Designing a minibinder for an RnlA/LsoA toxin domain protein

A site that mixes aromatic and aliphatic side chains with charged ones poses a double problem: a binder must cover the nonpolar surface without stranding the polar groups beside it. The target here presents such a site across its helices and loops. It is a bacterial toxin RNase RnlA/LsoA DBD domain-containing protein from Katanobacteria, possibly shown as a single domain.

Target: MECIKKDSPLWMYLSEYQRGLLLDGEELCNHVSHISDNISDYSFLVFPFAKAYEGFLKQFLLDLDFIQEDEYYGDDIRIGRIMNPHYLKNNRNSLFDRMCNYKNGGEALAKRIWNVWRRGRNEVFHYFPHNFRKLTYNEALEIIKEIIEVMNLLVVKCDLDTSNPKSANLTEKVLTIK

Starting binder: SLLEEAEAIARSGEATFEELMDASRDFLRYGGLNDFEAAAMRKFRRSFRQPRSVELLRIFLRYFR

This is the structural model for those sequences.
């Protein structure tokens, strides 16, 4: 797996917790590549990356003033609700619509954020007993790649501040409380 | 508590496969997992047939601290 470069803008933006999730996810993928027996469902490989993506998105949206601190500390399901273009039907400035108008090409960014969220969380970890999704190894790696790629894109495209790890301090405080 | 014991087992380098599976069940029952985390743990628990996956289980349980 082409891993995240530790001198990259993404790595510099990530909190210590988010970095740990990505390193542990890489460790899982490396261990899986060395076992000879088939695993029935490789979706567990996606989880640490999807969890890092949620934390990243919360910090990203907070830093762009699209959410407030009470939303930052709230339920992680709220991102899946507020970024869903099909769920928010009220004529208020939804976060999807605000991303669409944020920068030149904002609609493509908003759609990509949502599509990666959907693939990495909703479709992989959706609770439908009659429609349980299993992933092959390669399907899991492709979703992981998409998660890393969209995070890289957002840091660079939105010029996120990589010089001061504010997100690391906030994330550490939340993790200590939890 | 049972959750504290499960966390200690998950961090142990000496836990057996059965002990790690019991710890994962205690995380599901008592860990306050949200729907996403619970779904991930259930899918992980279903993914393994044999004890030879102990190291993967140990690594995966780190995410629920």
């Amino acid at each position: 797996m082409e891993c995240i470069k530790k001198d990259s803008p993404l790595w510099m933006y990530l909190s210590e917790y988010q970095r740990g999730l990505l390193l542990d996810g890489e460790e899982l993928c490396n261990h899986v590549s060395h076992i000879s027996d088939n695993i029935s469902d490789y979706s567990f490989l996606v989880f640490p990356f999807a969890k890092a993506y949620e934390g990243f998105l919360k910090q990203f949206l907070l830093d762009l003033d699209f959410i407030q601190e009470d939303e930052y500390y709230g339920d992680d399901i709220r991102i899946g609700r507020i970024m869903n273009p099909h769920y928010l039907k009220n004529n208020r400035n939804s976060l999807f619509d605000r991303m669409c108008n944020y920068k030149n090409g904002g609609e493509a960014l908003a759609k990509r954020i949502w599509n990666v969220w959907r693939r990495g969380r909703n479709e992989v970890f959706h609770y439908f007993p009659h429609n349980f999704r299993k992933l092959t190894y390669n399907e899991a790696l492709e979703i992981i790649k998409e998660i890393i790629e969209v995070m890289n894109l957002l840091v660079v495209k939105c010029d996120l501040d990589t010089s001061n790890p504010k997100s690391a301090n906030l994330t550490e405080k939340v993790l200590t409380i939890k | 508590s049972l959750l504290e014991e499960a966390e200690a087992i998950a961090r142990s380098g000496e836990a057996t496969f059965e002990e790690l599976m019991d710890a994962s069940r205690d995380f599901l029952r008592y860990g306050g997992l949200n729907d996403f985390e619970a779904a991930a743990m259930r899918k992980f628990r279903r993914s393994f047939r044999q004890p030879r996956s102990v190291e993967l289980l140990r690594i995966f349980l780190r995410y629920f601290r």

The 65-residue binder meets the target mainly through its third and fourth helices. Each variant is compared with the parent, the best design up to that point. All structures and binding outcomes are computer predictions, not measurements.

1. With histidine in place of the binder's Lys43, the variant is probably a weaker binder than the parent. The lysine, in helix 3, forms a salt bridge with target Asp41, hydrogen-bonds to Ser43 and the backbone of Val124 and Arg133, and lies against Phe125. The variant cannot be placed reliably. Histidine, shorter and mostly neutral, presumably cannot serve this polar cluster.

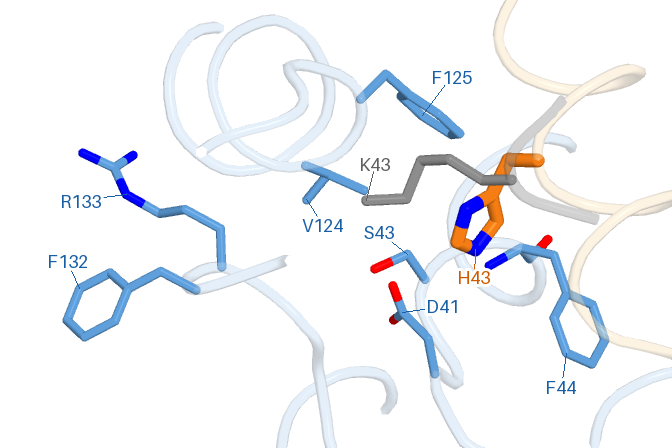
Histidine in place of Lys43 near target Asp41, Ser43, Val124 and Arg133, with the old side chain gray, the new one orange and target residues blue. In every panel, a dashed line is a polar contact in that particular model; the text counts only contacts that most of the models share.

2. With glutamate in place of the binder's Phe44, the predicted grip loosens. This helix 3 ring rests against a target phenylalanine that is also numbered 44. No dependable binding mode emerges for the variant, plausibly because a carboxylate is costly to bury against an aromatic ring.

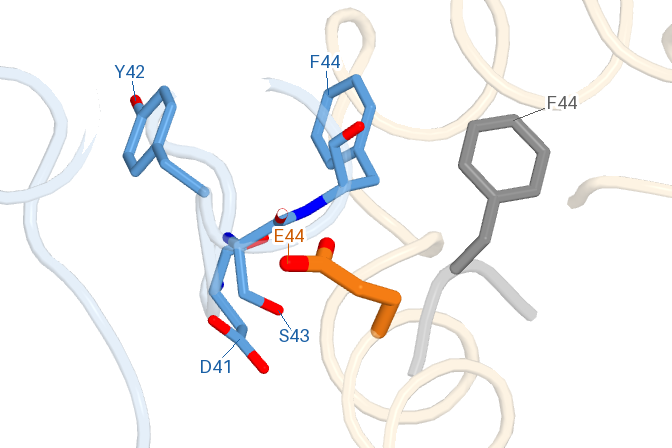
Glutamate in place of binder Phe44, laid onto the parent's pose beside target residues Asp41 through Phe44.

3. Lysine in place of the binder's Arg52 is predicted to leave affinity about the same. The loop arginine pairs with target Asp37, whereas lysine only grazes it, suggesting that this salt bridge contributes little. The parent is retained.

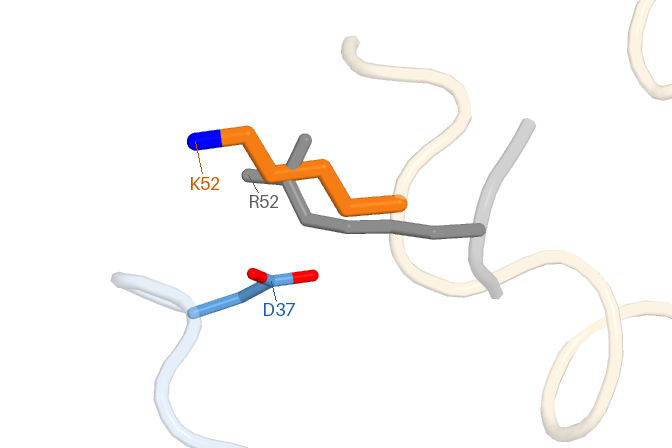
Lysine in place of Arg52, with target Asp37.

4. With valine in place of the binder's Pro51, the modelled complex strengthens greatly. Proline, at the end of helix 3, makes no lasting contact, while valine nestles against target Ile35 and Ile39. Covering these aliphatic side chains is a likely source of the gain, though the whole binder also shifts. Its Phe44 now reaches target Ser43 and Phe47, while some contacts, such as binder Leu56 with target Val32, lapse. This variant becomes the parent.

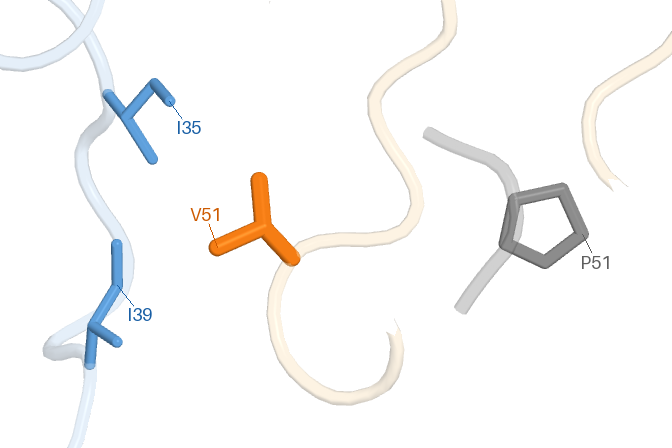
Valine in place of Pro51 beside target Ile35 and Ile39, with the old binder laid onto the new pose.

5. With phenylalanine in place of the binder's Gln50, the variant is probably a far weaker binder. The glutamine, in helix 3, hydrogen-bonds to both the side chain and the backbone of target Ser40. A phenyl ring can do neither, which may explain why the variant finds no convincing position on the target.

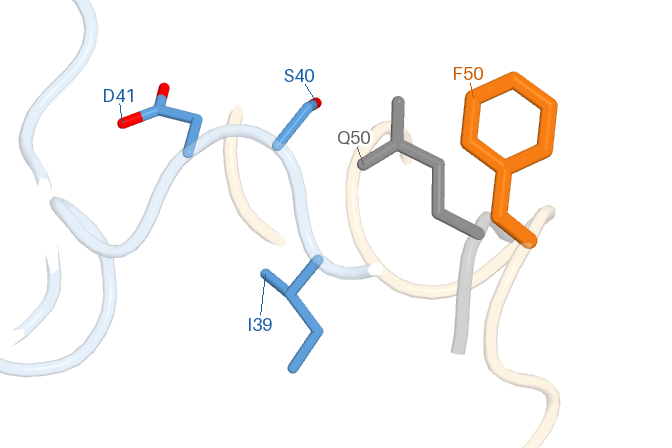
Phenylalanine in place of Gln50, with target Ile39, Ser40 and Asp41.

6. With arginine in place of the binder's Ile59, the computed grip slackens. The isoleucine, in helix 4, lies against target Glu27, Leu28 and His31. Arginine still touches Glu27 and Leu28 and adds a salt bridge to Glu27, but it leaves His31, and binder Phe60 loses target Leu28. The ion pair apparently does not repay the lost packing.

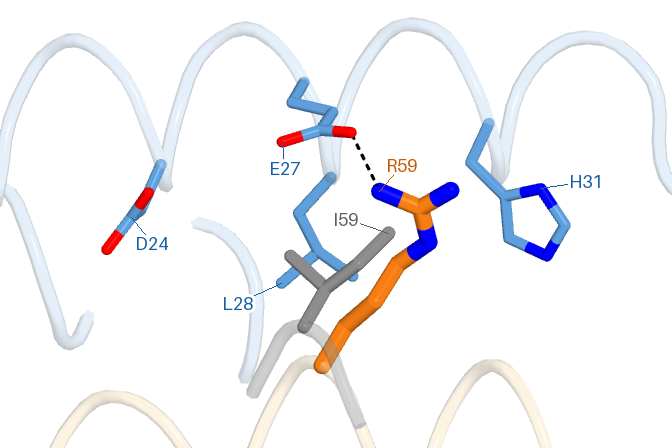
Arginine in place of Ile59, with target Asp24, Glu27, Leu28 and His31.

7. Glutamate in place of the binder's Leu56 is predicted to reduce affinity sharply. The leucine extends from helix 4 onto the rings of target His31 and Phe44. The variant has no trustworthy docked structure, consistent with the cost of stripping water from a charge in a largely nonpolar setting.

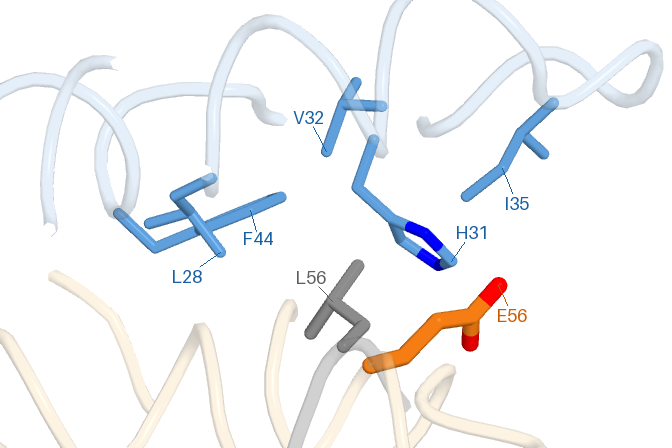
Glutamate in place of Leu56, laid onto the parent's pose near target Leu28, His31, Val32, Ile35 and Phe44.

8. With asparagine in place of the binder's Phe44, the predicted complex weakens severely. The parent's ring contacts target Ser43, Phe44 and Phe47, while the variant's placement is uncertain. Asparagine is neutral, so charge alone seems not to be the difficulty at this position; a small polar amide is probably a poor substitute for a broad hydrophobic face.

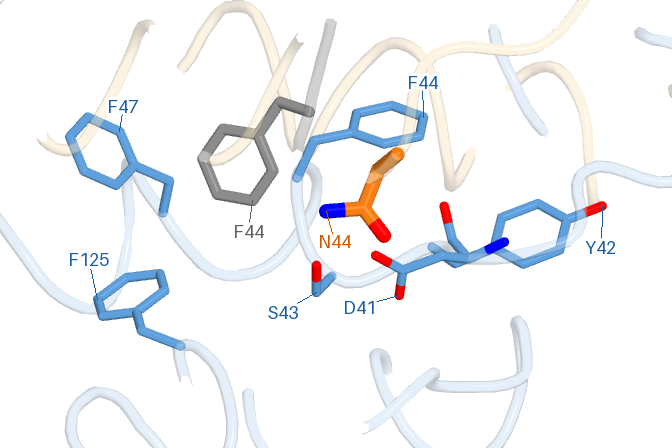
Asparagine in place of binder Phe44, laid onto the parent's pose near target Ser43, Phe44, Phe47 and Phe125.

9. With tyrosine in place of the binder's Phe44, the variant is expected to bind far more weakly. Tyrosine keeps the same neighbors and adds a hydrogen bond to the backbone of target Ser43. Nearby, target Leu28 exchanges binder Phe60 for Leu56. These contacts do not explain so large a loss, although the hydroxyl may be awkward to accommodate.

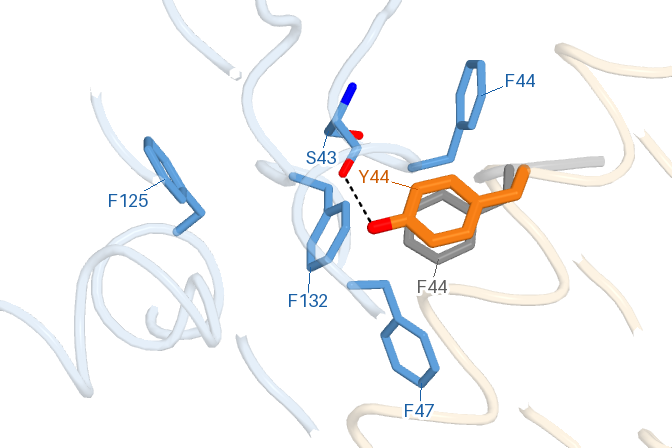
Tyrosine in place of binder Phe44, with target Ser43, Phe44, Phe47 and Phe125.

10. With glutamine in place of the binder's Glu7, the modelled grip tightens. Neither side chain, in helix 1, makes steady contact with the target. Elsewhere, binder Glu37 leaves target Phe47, meets Phe125 and forms a salt bridge with Arg121, while binder Lys43 settles against target Asp41. Any benefit of removing the charge appears indirect, and its mechanism is unclear. This variant becomes the parent, carrying Val51 with it.

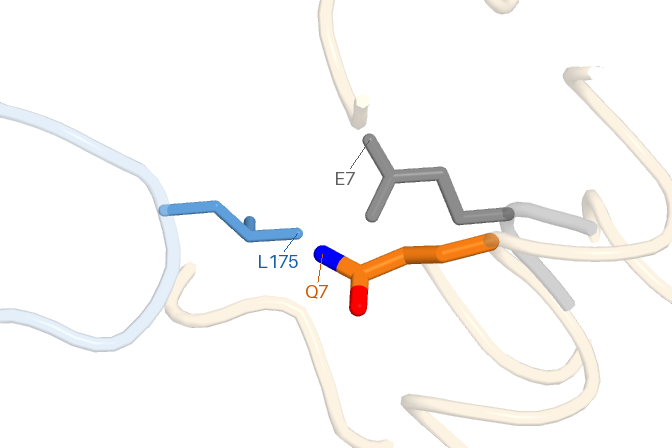
Glutamine in place of Glu7, with target Leu175.

11. Valine in place of the binder's Phe44 is predicted to lower affinity greatly. In this parent the ring touches target Ser43, Phe44, Phe47 and Val124; valine reaches only Phe44. The binder shifts, and its Glu37 gives way to its Phe36 at target Arg121 and Phe125. Taken together, the substitutions at position 44 suggest a need for both the size and the nonpolar character of phenylalanine.

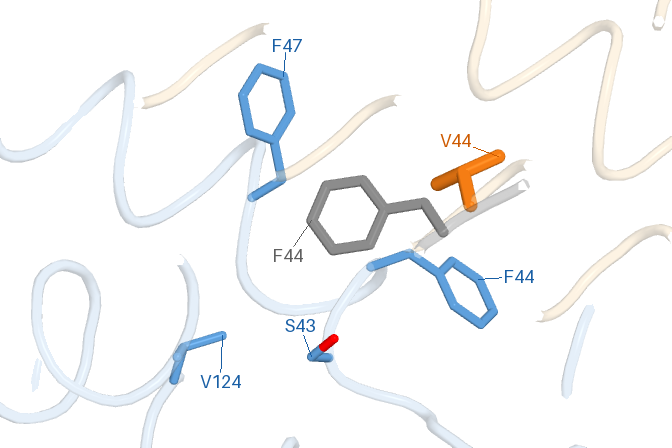
Valine in place of binder Phe44, with target Ser43, Phe44, Phe47 and Val124.

12. With alanine in place of the binder's Ser47, the computed complex weakens markedly. Both helix 3 residues touch target Phe44, but only serine can hydrogen-bond through its side chain to the backbone of target Asp41. The binder moves, and its Glu37 parts from target Arg121. The hydroxyl may help hold the helix in register.

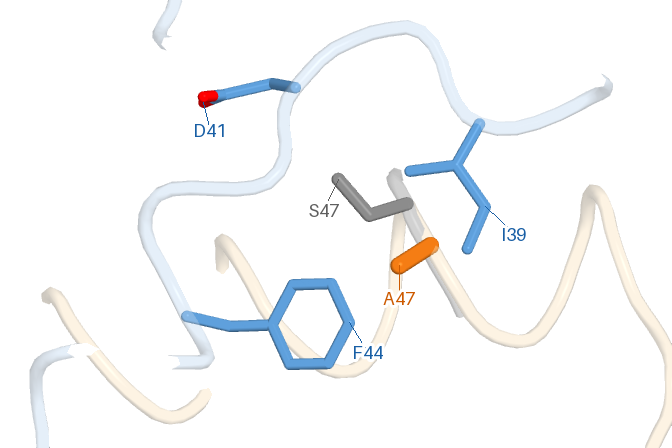
Alanine in place of Ser47, with target Ile39, Asp41 and Phe44.

13. With arginine in place of the binder's Ile59, now in the parent carrying Gln7, the variant is probably much the weaker binder. Arginine again pairs with target Glu27, but this time abandons both Leu28 and His31, and the binder is displaced. In both backgrounds, compact hydrophobic packing seems worth more than the added salt bridge.

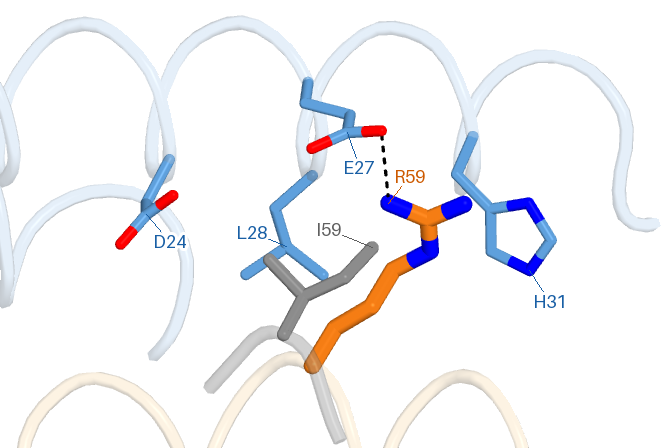
Arginine in place of Ile59 in the Gln7 parent, with target Asp24, Glu27, Leu28 and His31.

14. With aspartate in place of the binder's Glu55, the predicted grip loosens considerably. The helix 4 glutamate leans on target His31, despite lying near the like charge of Glu27. The shorter aspartate scarcely reaches His31, and binder Glu37 loses target Arg121 and Phe125. Side-chain length may matter here, and aspartate is also a poorer helix former.

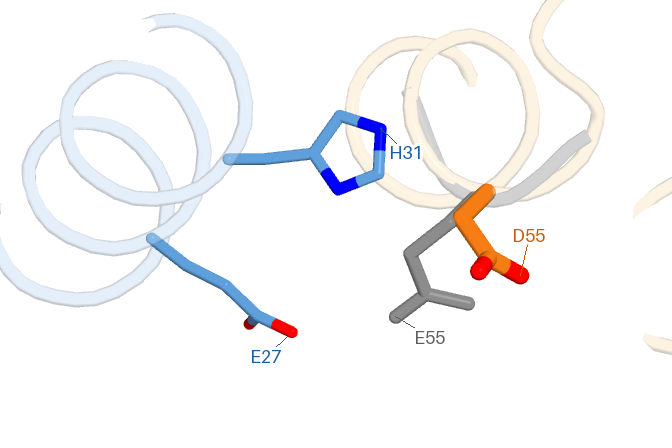
Aspartate in place of Glu55, with target Glu27 and His31.

15. Arginine in place of the binder's Phe64 is predicted to cut affinity steeply. In this parent the helix 4 phenylalanine has no persistent target contact, whereas the arginine gains a backbone hydrogen bond with target Tyr17. However, binder Arg62 loses its packing against target Asp24, binder Tyr63 leaves Lys51, and binder Glu37 leaves Arg121. The cause is uncertain; the ring may support the binder's own fold.

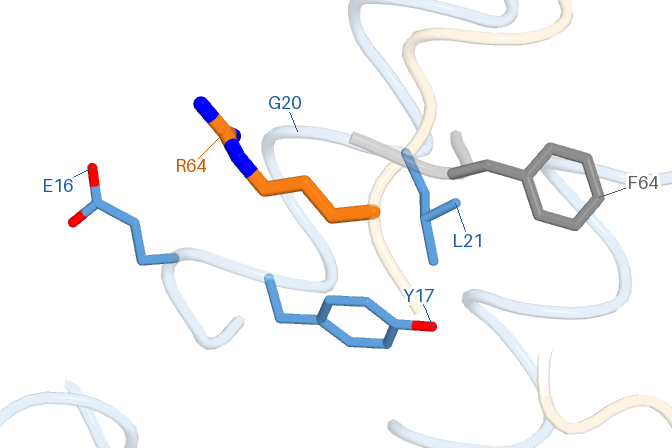
Arginine in place of Phe64 near target Glu16, Tyr17, Gly20 and Leu21, with the old binder laid onto the new pose.

The best design overall is variant 10, with valine in place of Pro51 and glutamine in place of Glu7. Its interface is modelled with confidence, and it is predicted to bind far better than the starting binder.

Final binder: SLLEEAQAIARSGEATFEELMDASRDFLRYGGLNDFEAAAMRKFRRSFRQVRSVELLRIFLRYFR

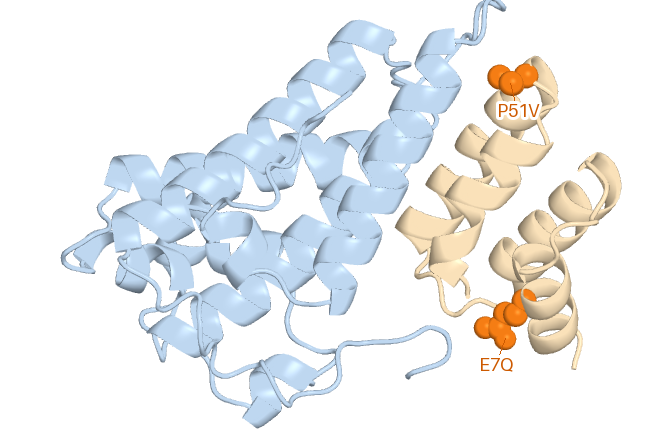
The final complex, with the target pale blue, the binder pale orange and the side chains that differ from the start as orange spheres.

The predictions favor a hydrophobic center: binder Phe44 against target Phe44, Phe47 and Val124, binder Leu56 and Ile59 over target Leu28 and His31, and binder Val51 on target Ile35 and Ile39. Binder Phe60 and Tyr63 also cover target Phe47, though neither is tested by mutation. Along the target's Ser40 to Ser43 stretch, the predictions favor polar partners: lysine at binder position 43, serine at 47 and glutamine at 50. They also favor keeping the binder's Glu55, Phe64 and neutral Gln7, while position 52 accepts lysine or arginine. They disfavor adding charge to the hydrophobic center, shrinking or hydroxylating the binder's Phe44, and trading established packing for a new salt bridge.